A phenylalanine at the start of a helix stands out on this face of the target, a type II toxin-antitoxin system RelE/ParE family toxin from Runella. Around it lie aliphatic side chains, a histidine and several acidic residues. The binder is a three-helix miniprotein of 63 residues. All structures and binding outcomes here are computed predictions, and none comes from an experiment.

Target sequence: MAFQIIYSPNSQEDIREILVYLLDKWGFEASHNFSEFLIDTVDMLVQQPYAGRKHELLSSVREFRVKPHYLVYYSVLEEQQIIHVLNIVDSRRKR

Starting binder: MKKLSKKEVKEKLAEYRQEYIDARTKAKENGEDEEEFKKKIAKSPLAEAFLLAILLYRSKKDD

Predicted structure:
């Protein structure tokens, strides 16, 4: 019944890059806060897997905001009871 | 290998925060330059420690 969170290799690298960036540019508290917000977000998604907005092009992909300006892209694998985190991006920086 | 509950991950993050506070306090007592201290923190394995804590999280299911 409970969903499990699985992070793709790409999303793991995204998290690492965000943590390194925050630690370098904004210091310990920024990186620490991001970690807490991400945990809170994925825990909420376990409870409400379809809370995220559907992706514009990929109907099996959803997005949900991580405070303050990050987006989690994920898929719900209902039969397996998996939330598959695909990428985490900074919504203000695009390239 | 045992994964961590939400509470256990939060406790791990709190432990890292306390270690950081202790290190910052000691650096100030030793007269270390604040910018040099920040650089040392940025180059530390803290980002990897945070990542590991995040990846060890699993939601806990009640009976």
């Amino acid at each position: 019944m409970a969903f499990q969170i699985i992070y793709s290799p790409n999303s793991q690298e995204d998290i690492r890059e965000i943590l390194v960036y925050l630690l370098d540019k904004w210091g310990f508290e920024a990186s620490h806060n991001f970690s807490e917000f991400l945990i809170d977000t994925v825990d909420m998604l376990v409870q409400q897997p379809y809370a995220g907005r559907k992706h514009e092009l990929l109907s099996s992909v959803r997005e949900f905001r991580v405070k303050p300006h990050y987006l989690v892209y994920y898929s719900v694998l209902e039969e397996q009871q998996i939330i598959h985190v695909l990428n985490i991006v900074d919504s203000r920086r695009k390239r | 290998m045992k994964k961590l509950s939400k509470k256990e991950v939060k406790e791990k993050l709190a432990e890292y925060r306390q270690e950081y506070i202790d290190a910052r306090t000691k650096a100030k007592e030793n007269g270390e330059d604040e910018e040099e201290f920040k650089k040392k923190i940025a180059k530390s394995p803290l980002a990897e420690a945070f990542l590991l804590a995040i990846l060890l999280y699993r939601s806990k299911k009640d009976d």

The phenylalanine is target F28. The binder's first helix runs past it toward target D40 and D43, its second meets target L23 and D24, and its third lies across target I15, L19 and V20. Swaps are always in the binder, and the residues they touch belong to the target.

The first design is L13F+F50M. L13 rests on target S35 and E36 and makes a backbone hydrogen bond to H32, while F50 lies against target L19, F28, S31 and H32. The pair is predicted to bind far better and becomes the best design so far. F13 covers H32, S35 and I39, M50 keeps all its predecessor's partners except L19, and binder Y16 now reaches F28. A flexible methionine may leave room for the new ring, although neither swap is tested alone.

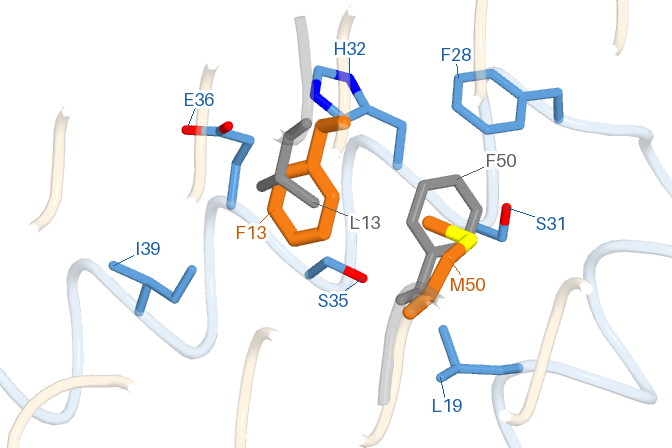
L13F and F50M near target F28, H32, S35 and I39, with old side chains gray, new ones orange and target residues blue. These views use one predicted model apiece and draw its polar contacts as dashes; the text counts only contacts that most of the models share.

Y16N+R24F changes a tyrosine lying on target F28 and an arginine with no lasting partner. This design is far inferior by the score. N16 only grazes F28, and F24 finds nothing to touch. A short amide is probably a poor substitute for an aromatic neighbor to that ring.

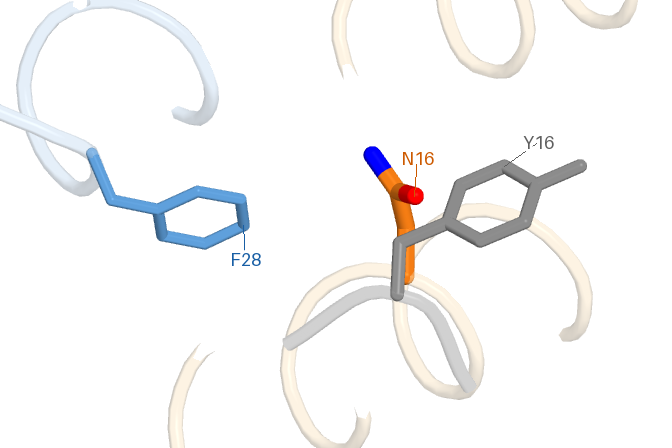
Y16N beside target F28.

Y16N+R17K+D63Q alters the same tyrosine, the free terminal aspartate, and R17, which touches target F28, pairs with E29 and hydrogen-bonds to H32. Predicted binding is worse. N16 and K17 both reach F28, but the links to E29 and H32 disappear, and Q63 merely brushes the target. Either the missing ring or the missing polar bonds could be responsible.

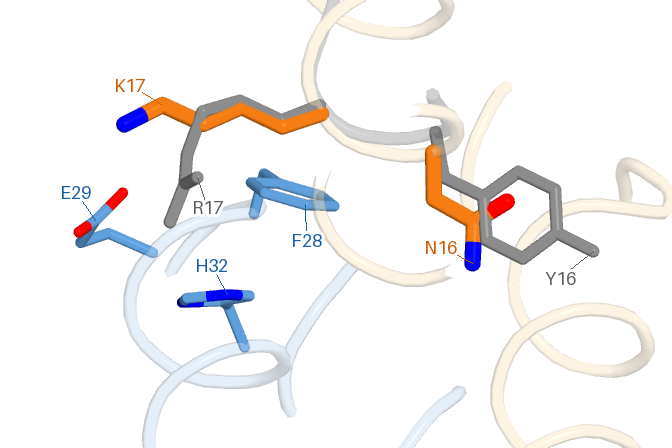
Y16N and R17K with target F28, E29 and H32.

In A47H+K60L, the alanine sits against target L19 and V20, and the lysine touches target Q4 and I82 while its backbone bonds to I5. The design is predicted to bind far worse. L60 preserves those contacts and adds I6, but H47 loses L19. That suggests histidine fits poorly where a methyl group nestles between the helices.

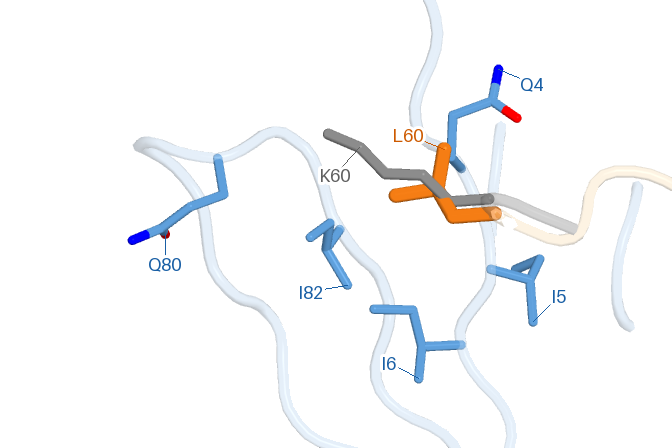
K60L near target Q4, I5, I6 and I82.

F13E+Y16E puts acids in place of the rings that cover target H32, S35, I39 and F28. It is far inferior by the score, and no reliable binding arrangement emerges. The likely cost is trading nonpolar surface for negative charge close to target E29 and E36.

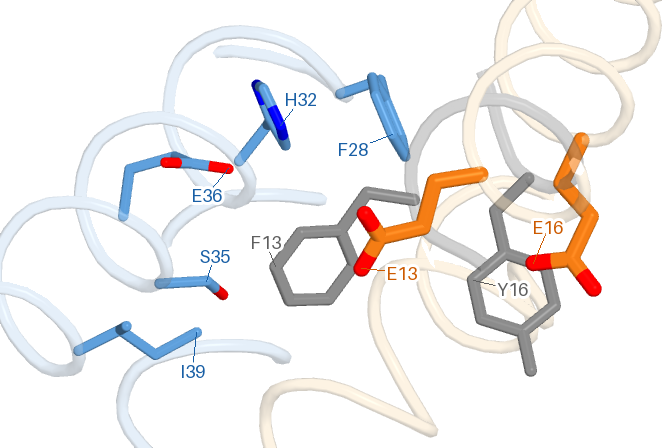
F13E and Y16E, laid onto the earlier design's pose, near target F28, H32, S35 and I39.

L46S+L51P+S59N replaces a leucine on target L23, a leucine on target I15 and R16, and a serine skimming target Q4 and I5. The prediction is for far worse binding. S46 has no steady partner, P51 exchanges I15 for L19, and N59 remains peripheral. Proline lacks the backbone hydrogen that a helix needs, so it may distort the third helix just as serine removes packing.

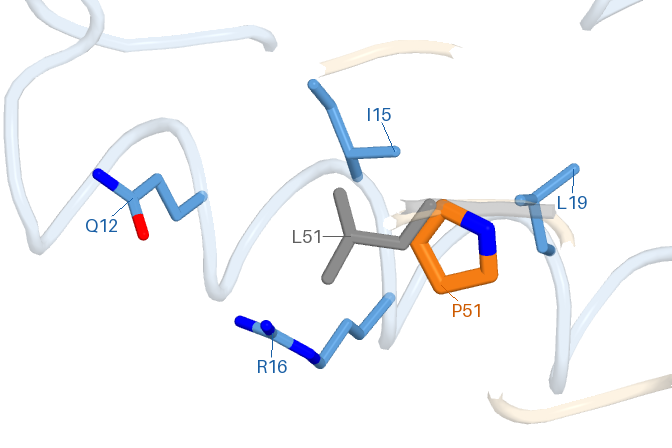
L51P with target Q12, I15, R16 and L19.

Next comes K6Y+M50L. K6 touches target I39 and forms salt bridges with D40 and D43, and M50 spans target F28, S31 and H32. By the score, the result is far inferior. Y6 offers only a hydrogen bond to D40, while L50 touches L19 and F28 but loses S31 and H32. Lost charge pairing and leucine's shorter, branched shape are both plausible causes.

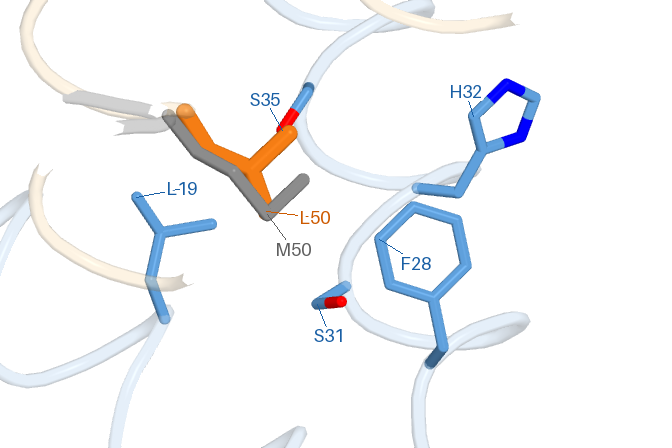
M50L among target L19, F28, S31 and H32.

K38W+I54Q changes a lysine that rests on target D24 and bonds to the backbone of K25, together with an isoleucine on target S35 and L38. The design is predicted to bind far worse, and its placement on the target is uncertain. Tryptophan gives up a positive charge beside an acid, and glutamine brings a polar group into largely hydrophobic surroundings; either might unsettle the complex.

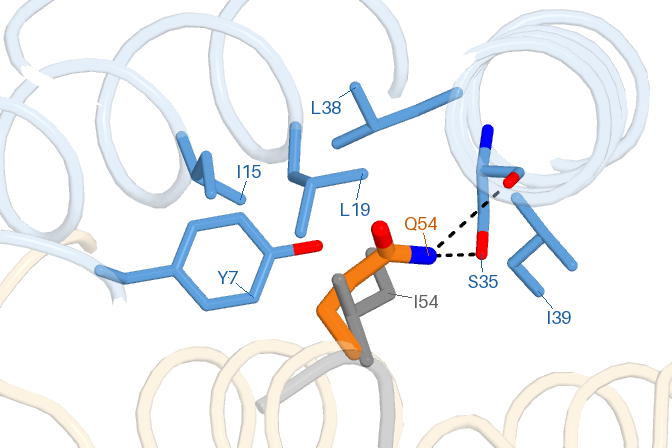
I54Q near target I15, S35, L38 and I39.

K38M+A47D revisits that lysine and the alanine facing target L19 and V20. It is far inferior by the score, with no dependable model of the complex. Methionine cannot donate the lysine's hydrogen bond, and aspartate would probably have to shed water against hydrocarbon with no compensating charge.

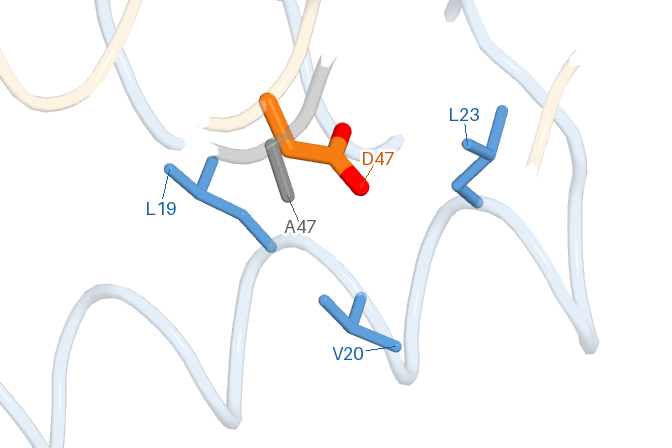
A47D facing target L19, V20 and L23.

F13M+L46F swaps the ring on target H32, S35 and I39 and the leucine on target L23. Predicted binding is far worse. M13 retains only H32, and F46 hardly reaches L23. Both newcomers are hydrophobic, so shape appears to matter as well as oiliness.

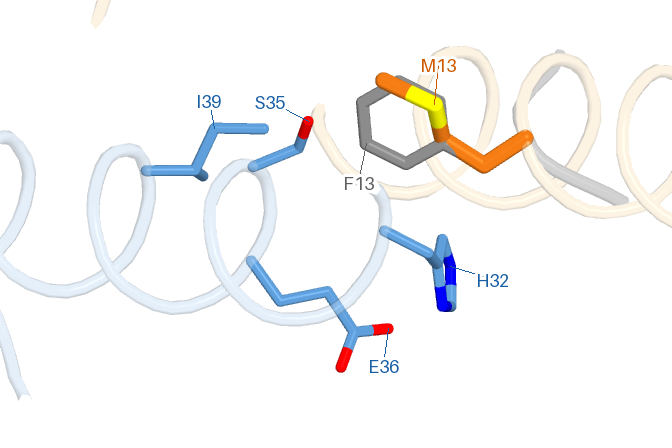
F13M near target H32, S35 and I39.

In K3G+Y20R+I41M, the original lysine hydrogen-bonds to target Q4, the tyrosine lies on F28, and the isoleucine grazes L23. This design comes out far inferior by the score. R20 still touches F28, but G3 and M41 have no stable partners, and binder K60 loses its backbone bond to target I5. These scattered losses do not single out one swap.

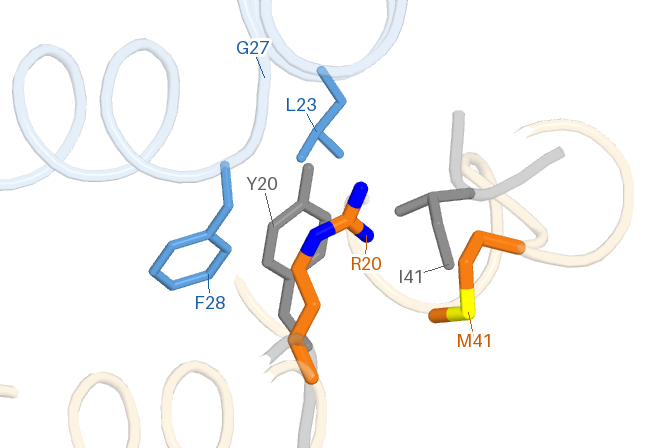
Y20R and I41M near target L23, G27 and F28.

E19I+R58D+D62N changes two acids that make no steady contact, along with R58, which pairs with target D43, touches V46 and bonds backbone to backbone with I5. It is predicted to bind better, and all three swaps pass into the best design so far. None of the new side chains holds on to the target. Binder K60 gains target A2, while several other contacts vanish, so the contacts do not explain the improvement.

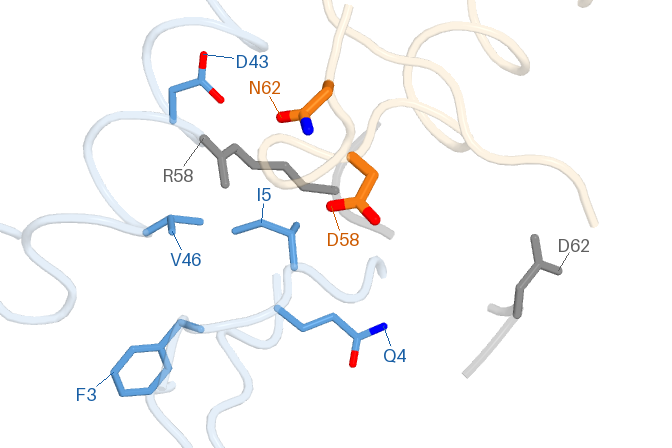
R58D and D62N near target I5, D43 and V46.

A42W+A47M enlarges two alanines, one against target L23 and D24, the other against L19 and V20. The design is predicted to bind far worse. W42 moves to V20, and M47 reaches L19, L23 and F28, while binder F13 and R17 lose target H32 and Y16 loses F28. The added bulk seems to shift the binder and disturb its first helix's fit.

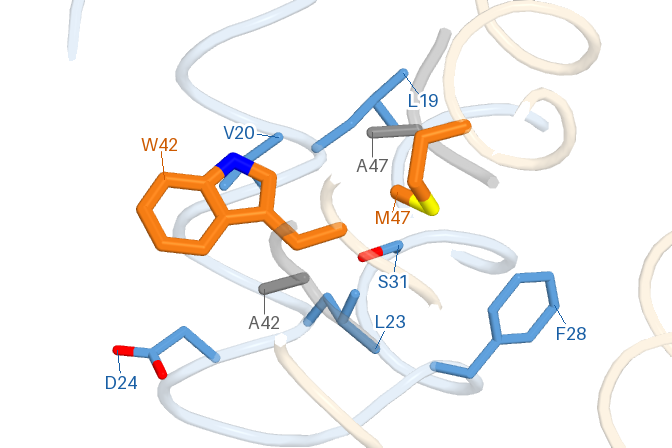
A42W and A47M near target L19, V20, L23, D24 and F28.

L46N+M50H+L55Q makes three nonpolar positions polar: L46 on target L23, M50 on F28, S31 and H32, and L55 on Y7 and Q12. It is inferior by the score. N46 keeps L23, H50 keeps only F28, and Q55 hydrogen-bonds to Q12 but leaves Y7. The new bond apparently cannot repay the lost packing, which extends to binder F13 and Y16.

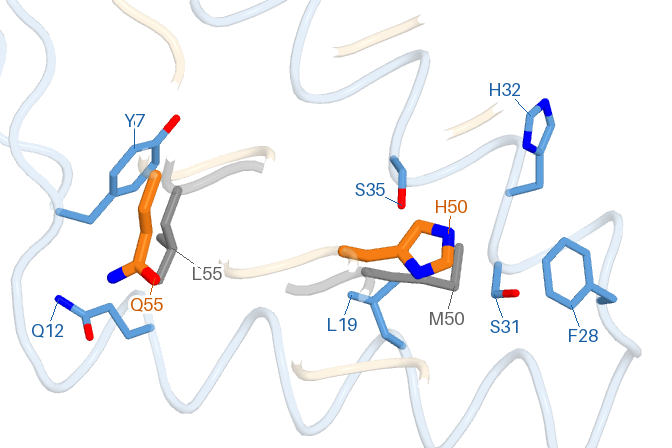
M50H and L55Q with target Y7, Q12, F28, S31 and H32.

K10N+Y20Q+M50W alters the lysine paired with target E36, the tyrosine on F28, and the methionine across F28, S31 and H32. Far worse binding is predicted. N10 loses the salt bridge, although Q20 stays on F28. W50 touches L19, L23 and H32 instead of spanning the methionine's patch, and binder F13 loses H32, perhaps because the indole crowds it.

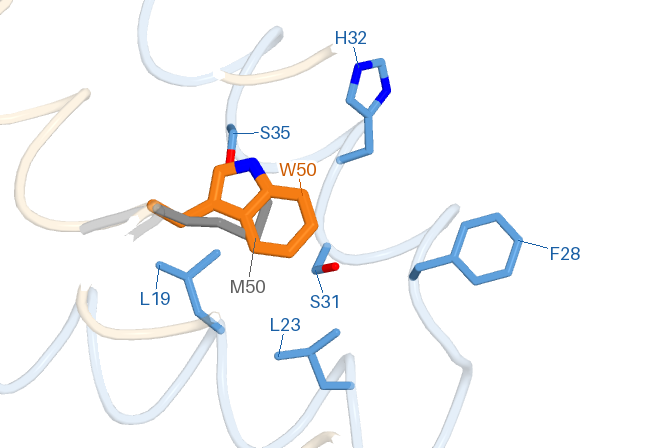
M50W among target L19, L23, F28 and H32.

F13L+K26E+K38I changes the ring over target H32, S35 and I39, a lysine with no regular partner, and the lysine at target D24 and K25. The score places it far below the best design so far. L13 resumes its starting contacts, E26 makes none, and I38 loses the hydrogen bond. Binder M50 also slips off H32, which suggests that positions 13 and 50 work together, though the other swaps cloud the comparison.

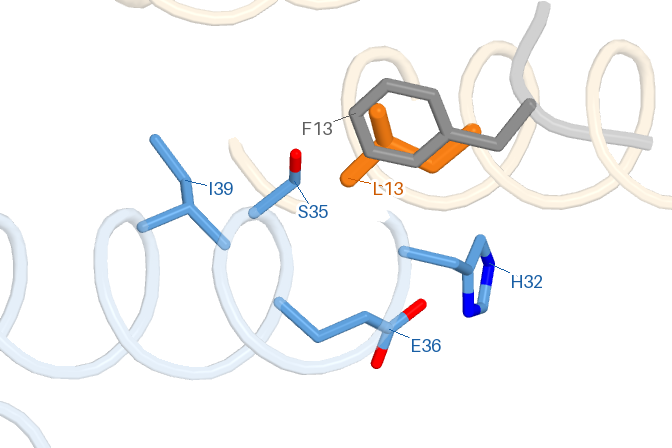
F13L near target H32, S35, E36 and I39.

K6R+Y20L+L51F replaces the lysine paired with target D40 and D43, the tyrosine on F28, and the leucine on I15 and R16. The design is predicted to bind far worse. Yet R6 adds E36 and I39, L20 keeps F28, and F51 adds Q12, while binder K38 loses D24. The contacts offer little explanation, although every design that replaces Y20 has fared poorly.

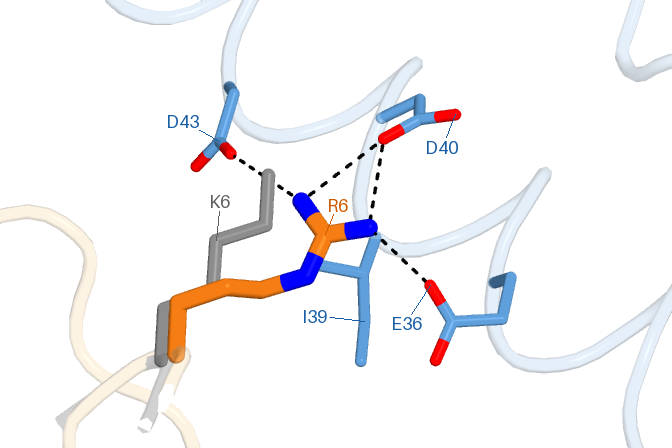
K6R with target E36, I39, D40 and D43.

R17K+S59P changes the arginine engaging target F28, E29 and H32 and a serine that brushes D43 and V46. Predicted binding is about the same, and the swaps are not kept. K17 retains only F28, while P59 settles on V42 and V46. Either the arginine's polar bonds matter little or the proline makes up for them; the former would point toward Y16N as the liability in Y16N+R17K+D63Q.

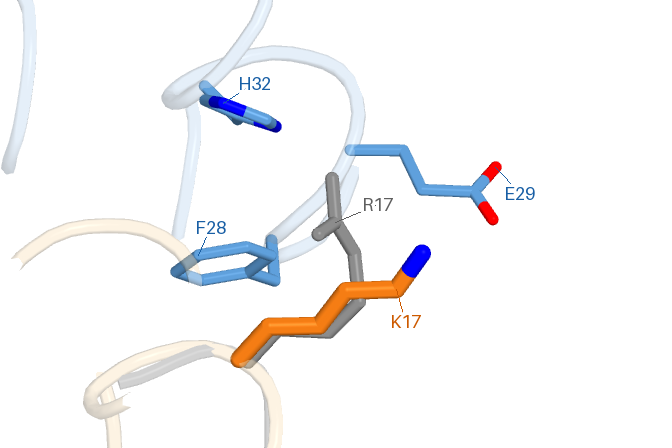
R17K beside target F28, E29 and H32.

The best design overall carries L13F+F50M and E19I+R58D+D62N. It is predicted to bind far better than the starting binder, and its interface is modelled with confidence.

Final binder: MKKLSKKEVKEKFAEYRQIYIDARTKAKENGEDEEEFKKKIAKSPLAEAMLLAILLYDSKKND

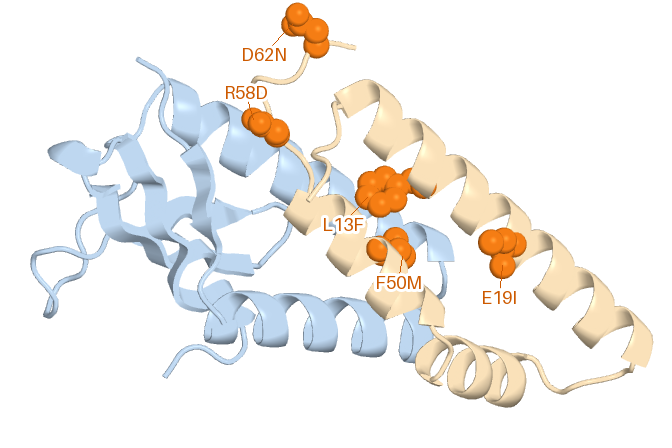
The final complex, with the target pale blue, the binder pale orange, and side chains that differ from the start as orange spheres.

Because every design combines swaps, the preferences at single positions remain inferences. The predictions favor close nonpolar cover from target F28 to I39: phenylalanine at binder position 13, flexible methionine at 50, and tyrosines at 16 and 20 against F28. They favor small alanines at 42 and 47, facing target L19 to D24, and aliphatic side chains at 46, 51, 54 and 55. Around this core, they favor lysines at 6 and 10 for target D40, D43 and E36, and at 38 for D24 and the K25 backbone. Binder Y57 also bonds to target D43, but its importance is untested, while positions 17 and 58 appear more forgiving.

The predictions argue against acids or other polar groups on the hydrophobic face, proline within the third helix, and bulk where alanine fits. Extra contacts alone do not promise better predicted binding, especially when they come at the expense of the packing around target F28 and H32.